# A nanobody against a Psq helix-turn-helix domain

A phenylalanine near the end of a helix is the landmark of this site, with a glutamate and a glycine-led loop just beyond it. It belongs to the target, a helix-turn-helix, Psq domain protein from Candidatus Erwinia dacicola. The binder is a nanobody. All structures and effects on binding described here are computed, not measured.

Target sequence: MEKKMEYRKENKFAFDEVRKESFIRRLKSVIGERSIRAAAKEWGLSFSTLNNYITRGTEPSFVAMQAIAFAEGISLDWLAFGTDDSNMNHPNEGP

Starting nanobody: QVQLQESGGGLVQAGGSLRLSCAASGTTLSDAGMGWYRQAPGKQREWVAGISRSGNTNYADFVKGRFTISRDNAKNTVFLQMNSLKPEDTAVYYCNRRAAPRASGGDPWGKGTQVTVSS

Structure prediction before any mutation:
Amino acid sequence: MEKKMEYRKENKFAFDEVRKESFIRRLKSVIGERSIRAAAKEWGLSFSTLNNYITRGTEPSFVAMQAIAFAEGISLDWLAFGTDDSNMNHPNEGP
Amino acid sequence: QVQLQESGGGLVQAGGSLRLSCAASGTTLSDAGMGWYRQAPGKQREWVAGISRSGNTNYADFVKGRFTISRDNAKNTVFLQMNSLKPEDTAVYYCNRRAAPRASGGDPWGKGTQVTVSS
């Protein structure tokens, strides 16, 4: 337990960058073969809003996340936190 | 009001195939994405596959390449074609719009359809 503290300092810094890149990768996977413009239209987003999520890693609002998950039939939890196998065993009725 | 009825499950040998169906009444499925979920005994329900209004599909990593989700909006029905089944796929399968932003937390779950894969 106590040995986690030193390890956590380094992981905090790398963790932020890893989370951002991982989210962009997931979001691109969800878009799939569609153009950004087509996906944005389906999600009720402007092209520029979705493009910023992809190119700048701007974090979507909770409402935008819900709209994406709803339109795609995917788990909001998976979209938000990824496919970590431990996270995939938390299907707790998320939106 | 809203009712979801899953069907097409059964007992199948490993490597076999099944096609699940999800019929809805009391709502129109064409206005949202649909998802398939599964729950094995002693485990939490987990997302398996999703399909958008326009037919774009996404899959959990553990089933990608083996399952295919599709929809027929004219029949208000969603399907899950399951190939190369493994014993680990044994579960009750459900369809739902659980990702939907609902004030009441989404549609009620149906009874599901049991899939049992023997080795």

Numbering runs sequentially along each chain and follows no antibody scheme. At the start, the binder's CDR1 and CDR3 gather around target Phe70, CDR2 lies against target Glu72, and framework Trp47 meets the target loop from Gly73 to Ser75. Each round makes a substitution in the template, the best design so far, and is ranked against it.

## CDR2 and the loops on either side

Round 1 makes Ser52Tyr in CDR2, and the variant ranks far lower. The serine packs against target Glu72, whereas the tyrosine variant has no reliable pose. A likely reading is that an aromatic ring needs more room than this spot offers.

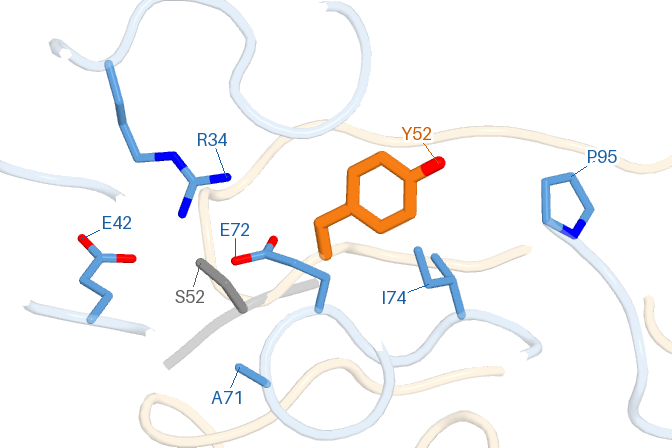
Ser52Tyr near target Arg34, Glu42 and Glu72, with the old side chain gray, the new one orange and target residues blue. Dashes in these pictures mark polar contacts in a single prediction; the discussion ignores those that don't recur across predictions.

In round 2, Pro101Gly in CDR3 ranks lower. Proline rests on target Gln66 and Phe70, and with glycine the complex cannot be placed with confidence. The substitution removes a nonpolar ring and frees the backbone, so the loop may lose both contact surface and shape.

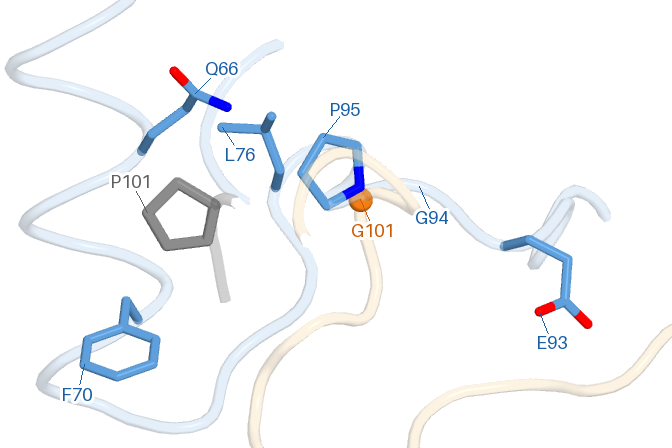
Pro101Gly laid onto the earlier pose, with target Gln66 and Phe70.

Gly35Leu, at the end of CDR1, ranks lower in round 3. Glycine only grazes target Gly73, and the leucine variant's pose is uncertain. A light contact need not mean spare room: glycine may be what lets the chains approach so closely.

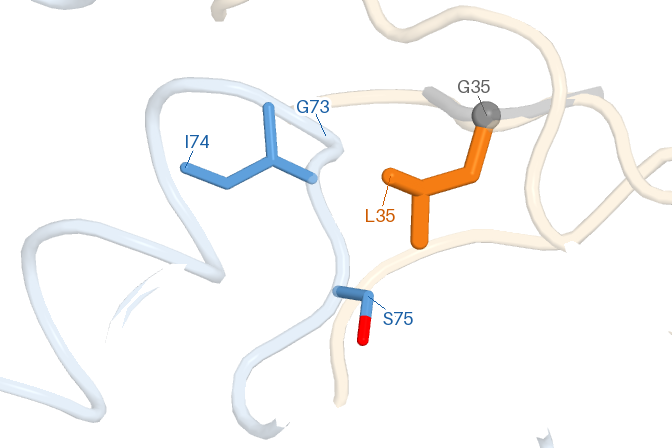
Gly35Leu laid onto the earlier pose, with target Gly73, Ile74 and Ser75.

Round 4 tries Asn56Phe in CDR2, which ranks lower. Asparagine hydrogen-bonds to target Glu72 and the backbone of Val30, and packs on Arg34. Phenylalanine yields no dependable pose, perhaps because a wholly nonpolar ring suits these charged surroundings poorly.

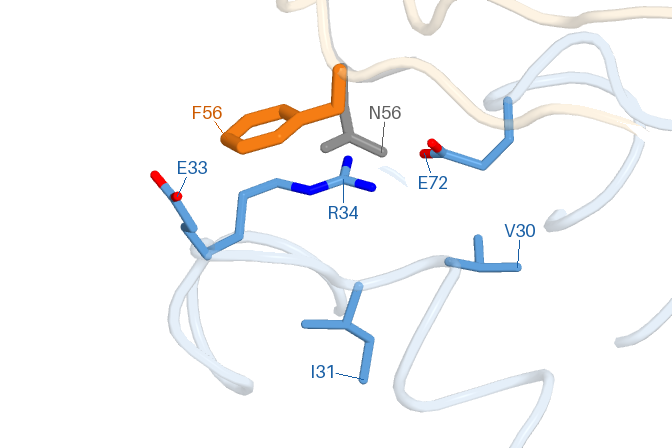
Asn56Phe with target Val30, Arg34 and Glu72.

With Ser52Arg in round 5, the design ranks far lower. Serine's packing on target Glu72 gives way to an unresolved binding position. Arginine could in principle pair with the glutamate, but its length probably matters more here than its charge.

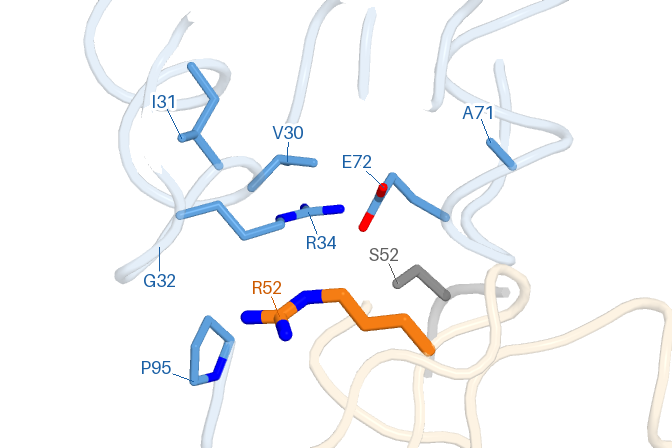
Ser52Arg with target Arg34, Ala71 and Glu72.

## The CDR3 edge and the Glu72 contact

Round 6 introduces Arg102Tyr in CDR3, and it ranks higher. Arginine has no stable contact with the target. Tyrosine packs on target Phe62 and Gln66 and hydrogen-bonds to Gln66, while the binder shifts its pose. The ring offers both a flat surface and a polar tip, though the gain could also come from removing arginine. Tyr102 enters the template.

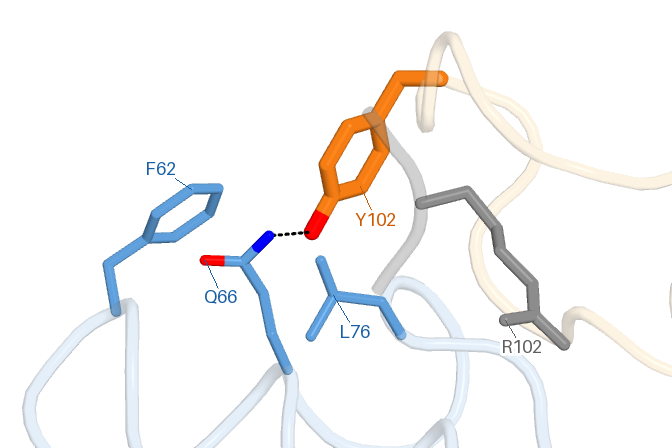
Arg102Tyr with the old binder laid onto the new pose, beside target Phe62, Gln66 and Leu76.

Ser52Tyr returns in round 7, on the new template, and ranks far lower. Again serine packs on target Glu72 and tyrosine leaves the pose undetermined. The shift in pose has apparently opened no space for a ring.

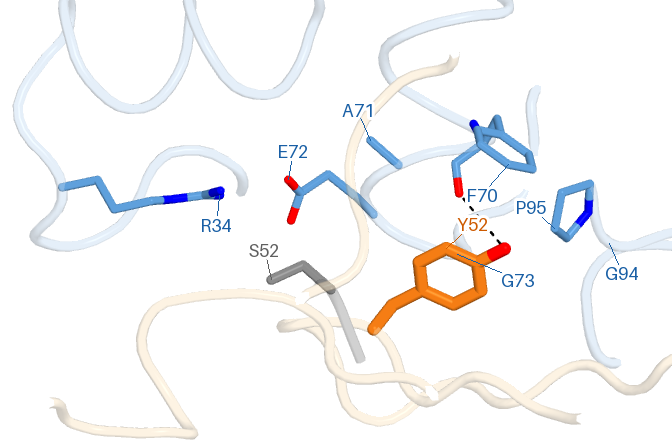
Ser52Tyr with target Arg34, Ala71, Glu72 and Gly73.

In round 8, Tyr102Asp ranks about level with the template. Tyrosine's contacts with target Phe62 and Gln66 disappear and aspartate makes no lasting ones, while binder Arg97 gains packing on target Phe70. That may compensate, or the earlier gain may owe more to losing arginine than to adding a ring. The template keeps Tyr102.

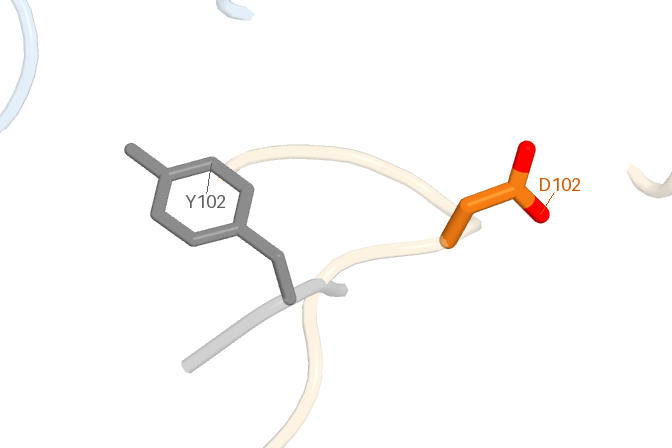
Tyr102Asp with the old binder laid onto the new pose, and no target residue near enough to draw.

Gly50Asn in CDR2, the substitution of round 9, ranks far higher. Glycine just brushes target Glu72 and Gly73; asparagine hydrogen-bonds to the Glu72 backbone and packs on Ile74. A short amide seems well matched to the backbone where this helix ends.

The pose shifts as well. Binder Asp31 gains packing on target Phe70, binder Gly33 a backbone hydrogen bond with target Ala71, and binder Tyr37 a hydrogen bond to the target's Pro95 backbone. Binder Trp47 gives up its contacts with target Gly73, Ile74 and Ser75. The benefit may therefore reflect the whole rearrangement. Asn50 is carried forward.

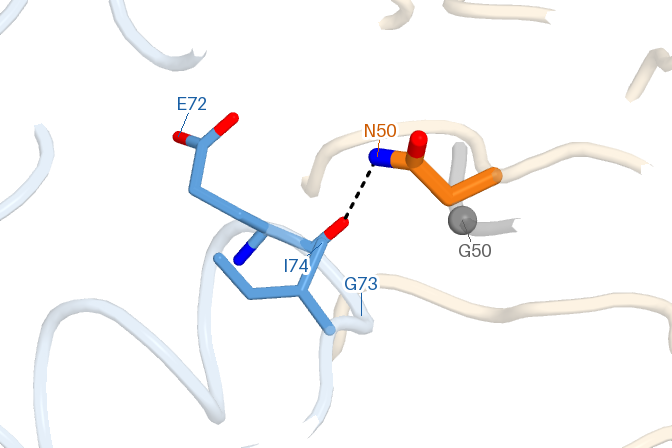
Gly50Asn with target Glu72, Gly73 and Ile74.

Round 10 tests Ser52Ile, which ranks far lower. Where serine sits against target Glu72, isoleucine gives no trustworthy pose. It is smaller than tyrosine or arginine, but its branched, nonpolar side chain is probably still too bulky.

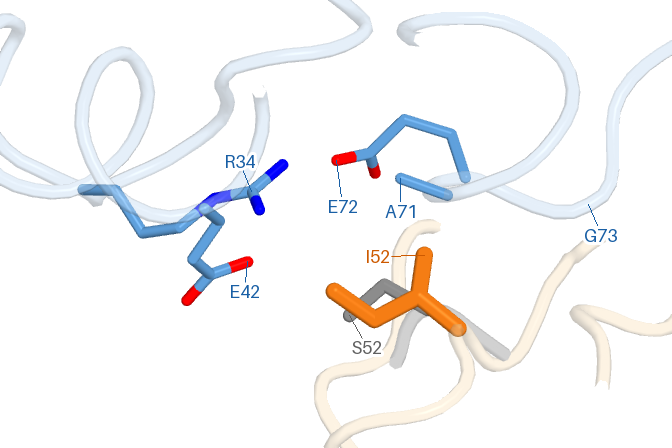
Ser52Ile with target Glu42, Ala71 and Glu72.

## Around Phe70, the Ile74 loop and Arg34

Arg98Leu in CDR3 ranks far lower in round 11. In the template, arginine packs on target Ala69, Gly73, Ile74 and Ser75 and hydrogen-bonds to the Ile74 backbone. Leucine keeps only the Ser75 contact. Binder Ala99 gains packing on target Ala69 and Phe70, but the framework loses hydrogen bonds to the target's tail at Glu93 and Pro95. Leucine appears to lack the reach and polar end this loop calls for.

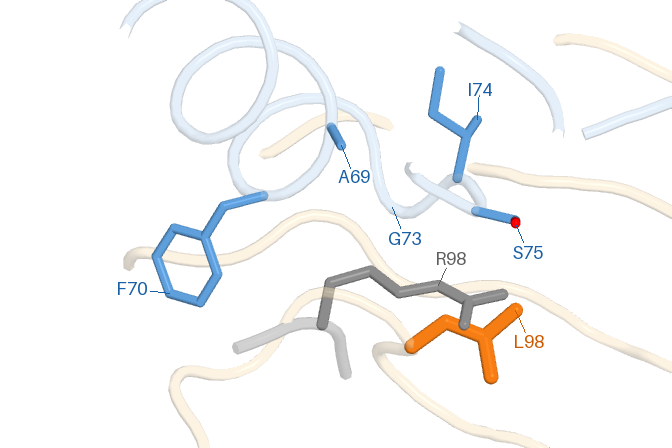
Arg98Leu with target Ala69, Gly73, Ile74 and Ser75.

Round 12 places Asp31Tyr in CDR1, and the result ranks far lower. Both residues pack on target Phe70. With tyrosine, however, binder Ala100 loses Phe70 and binder Pro101 loses target Gln66 and Ala67, although binder Ala99 picks up Ala69. The added ring seems to unsettle CDR3, which shares the same phenylalanine.

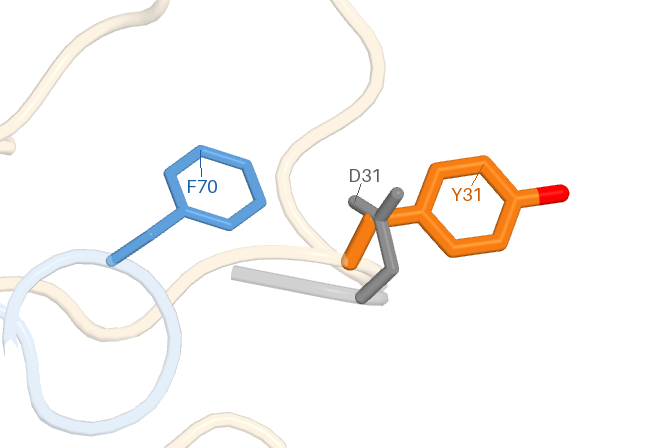
Asp31Tyr with target Phe70.

In round 13, Gly33Ser in CDR1 ranks far lower. Glycine forms backbone-to-backbone hydrogen bonds with target Phe70 and Ala71, and the serine variant settles into no clear pose. Serine has the same backbone groups, so its side chain probably blocks their approach or disfavors a conformation open to glycine.

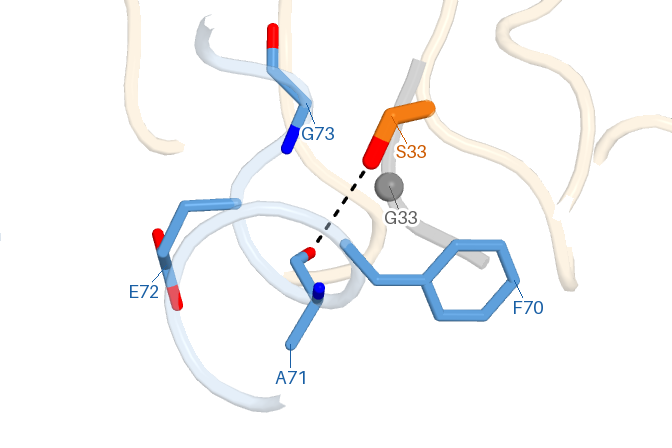
Gly33Ser with target Phe70, Ala71, Glu72 and Gly73.

Asn56His in CDR2 ranks higher in round 14. By this stage the asparagine only packs on target Arg34, and histidine does the same, so the contacts do not explain the gain. A compact polar ring may suit this spot better than the phenylalanine tried on an earlier template. His56 joins the template.

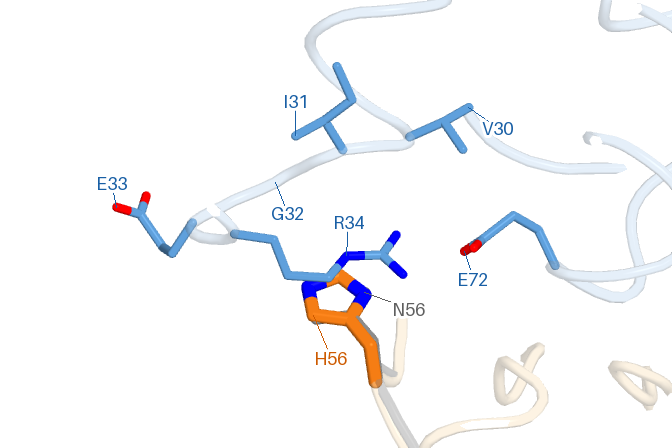
Asn56His with target Val30, Arg34 and Glu72.

Round 15 brings Ser52Leu, and it ranks far lower. Serine's contact with target Glu72 is again replaced by an uncertain pose. Leucine branches farther from the backbone than isoleucine, to no avail. Aromatic, charged and aliphatic replacements share greater size, which points to crowding as the cause.

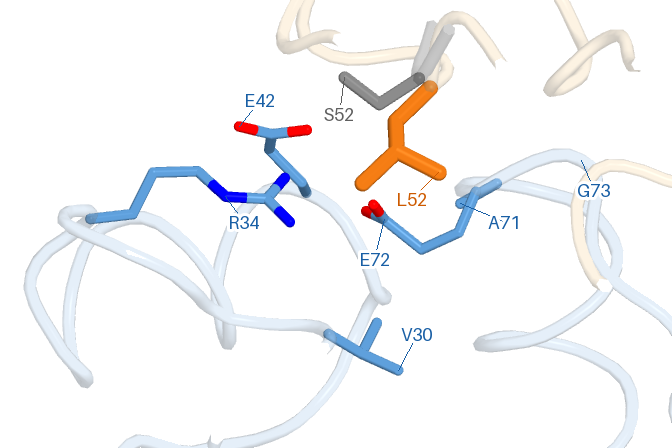
Ser52Leu laid onto the earlier pose, with target Arg34, Glu42 and Glu72.

With Arg98Thr in round 16, the variant ranks far lower. Threonine preserves arginine's packing on target Ala69 and its hydrogen bond to the Ile74 backbone, but loses the packing on Gly73, Ile74 and Ser75. Taken with leucine, this suggests that the bond alone is insufficient and that a long side chain lying along the loop matters.

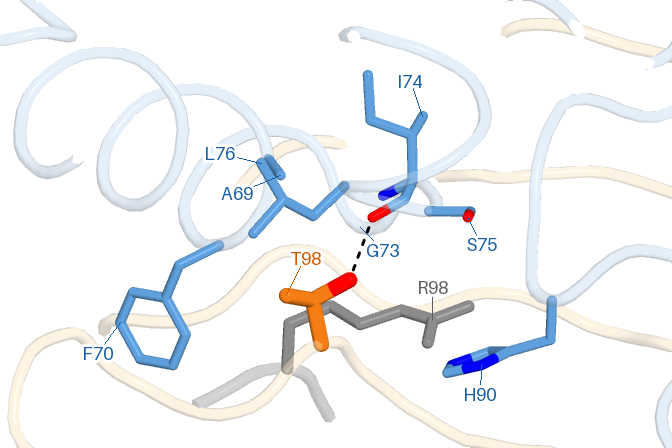
Arg98Thr with target Ala69, Gly73, Ile74 and Ser75.

## CDR1 against the helix end

In round 17, Ala32Ile ranks far lower. Isoleucine packs on target Phe70 as alanine does, but binder Asp31 and Ala100 lose that ring, and binder Arg98 loses its hydrogen bond to target Ile74. Binder Ala99 gains packing on target Ala69 and Phe70. The extra bulk probably displaces neighboring contacts worth more than the new ones.

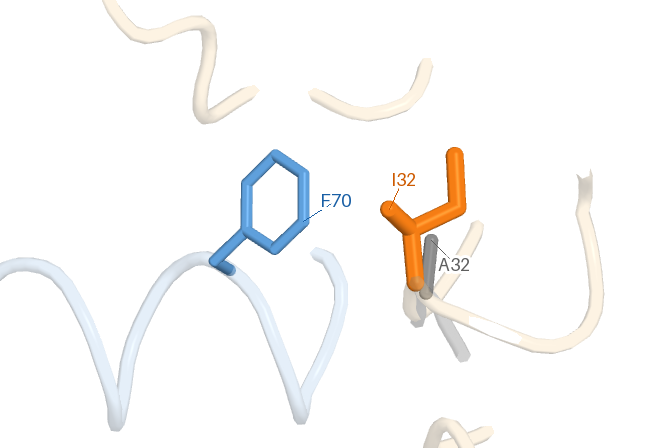
Ala32Ile with target Phe70.

Met34Gly ranks lower in round 18. Either residue hardly meets target Glu72 and Gly73. Yet binder Gly33 loses its backbone bond to target Ala71 and binder Pro101 loses target Ala67, while binder Arg98 gains Phe70. Methionine here usually points into the nanobody core, so it may be supporting CDR1 from behind.

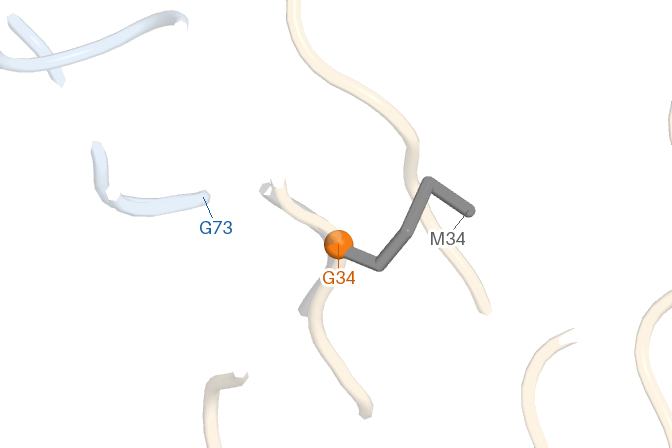
Met34Gly with target Gly73.

Round 19 makes Ala32Tyr, which ranks lower. Tyrosine retains alanine's contact with target Phe70, but binder Asp31 loses its own. The penalty is milder than with isoleucine, so size alone does not set it; branching next to the backbone may be especially awkward. Neither larger residue improves on alanine.

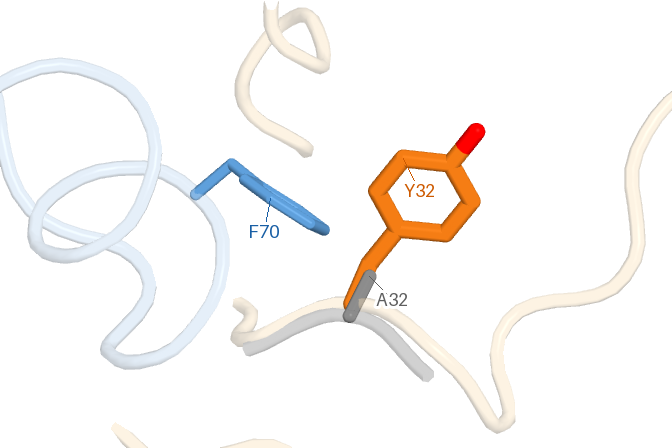
Ala32Tyr with target Phe70.

## The assembled interface

The best design is the template from round 14, carrying Gly50Asn, Asn56His and Arg102Tyr. It ranks far higher than the start, and its interface is predicted with confidence.

Final nanobody: QVQLQESGGGLVQAGGSLRLSCAASGTTLSDAGMGWYRQAPGKQREWVANISRSGHTNYADFVKGRFTISRDNAKNTVFLQMNSLKPEDTAVYYCNRRAAPYASGGDPWGKGTQVTVSS

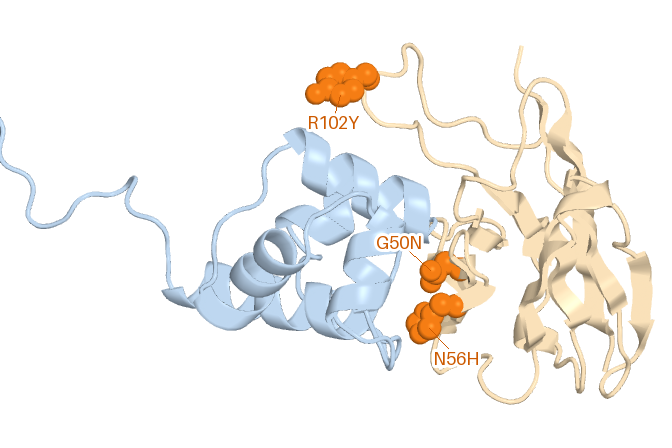
The whole final complex, with the target pale blue, the binder pale orange and the side chains that differ from the start as orange spheres.

The predictions favor a close fit around target Phe70, shared by binder Asp31, Ala32, Ala100 and Pro101. Glycine at binder position 33 allows backbone bonds to target Phe70 and Ala71, with Met34 probably supporting it. At the helix end, the models favor a short amide at position 50 to reach the target's Glu72 backbone, a small serine at 52, and the long arginine at 98 along the loop from Gly73 to Ser75.

Toward the edges, binder Arg53 and Ser54 hydrogen-bond to target Glu42, and the polar ring of His56 is favored against target Arg34. Position 102 looks more permissive: its tyrosine now packs on target Val63, but aspartate ranks similarly when tested.

The predictions argue against added bulk at binder positions 31, 32, 33, 35 and 52, phenylalanine at 56, shorter side chains at 98, and glycine at 34 or 101. Above all, they favor polar groups that reach the target's backbone while leaving the tight packing around Phe70 undisturbed.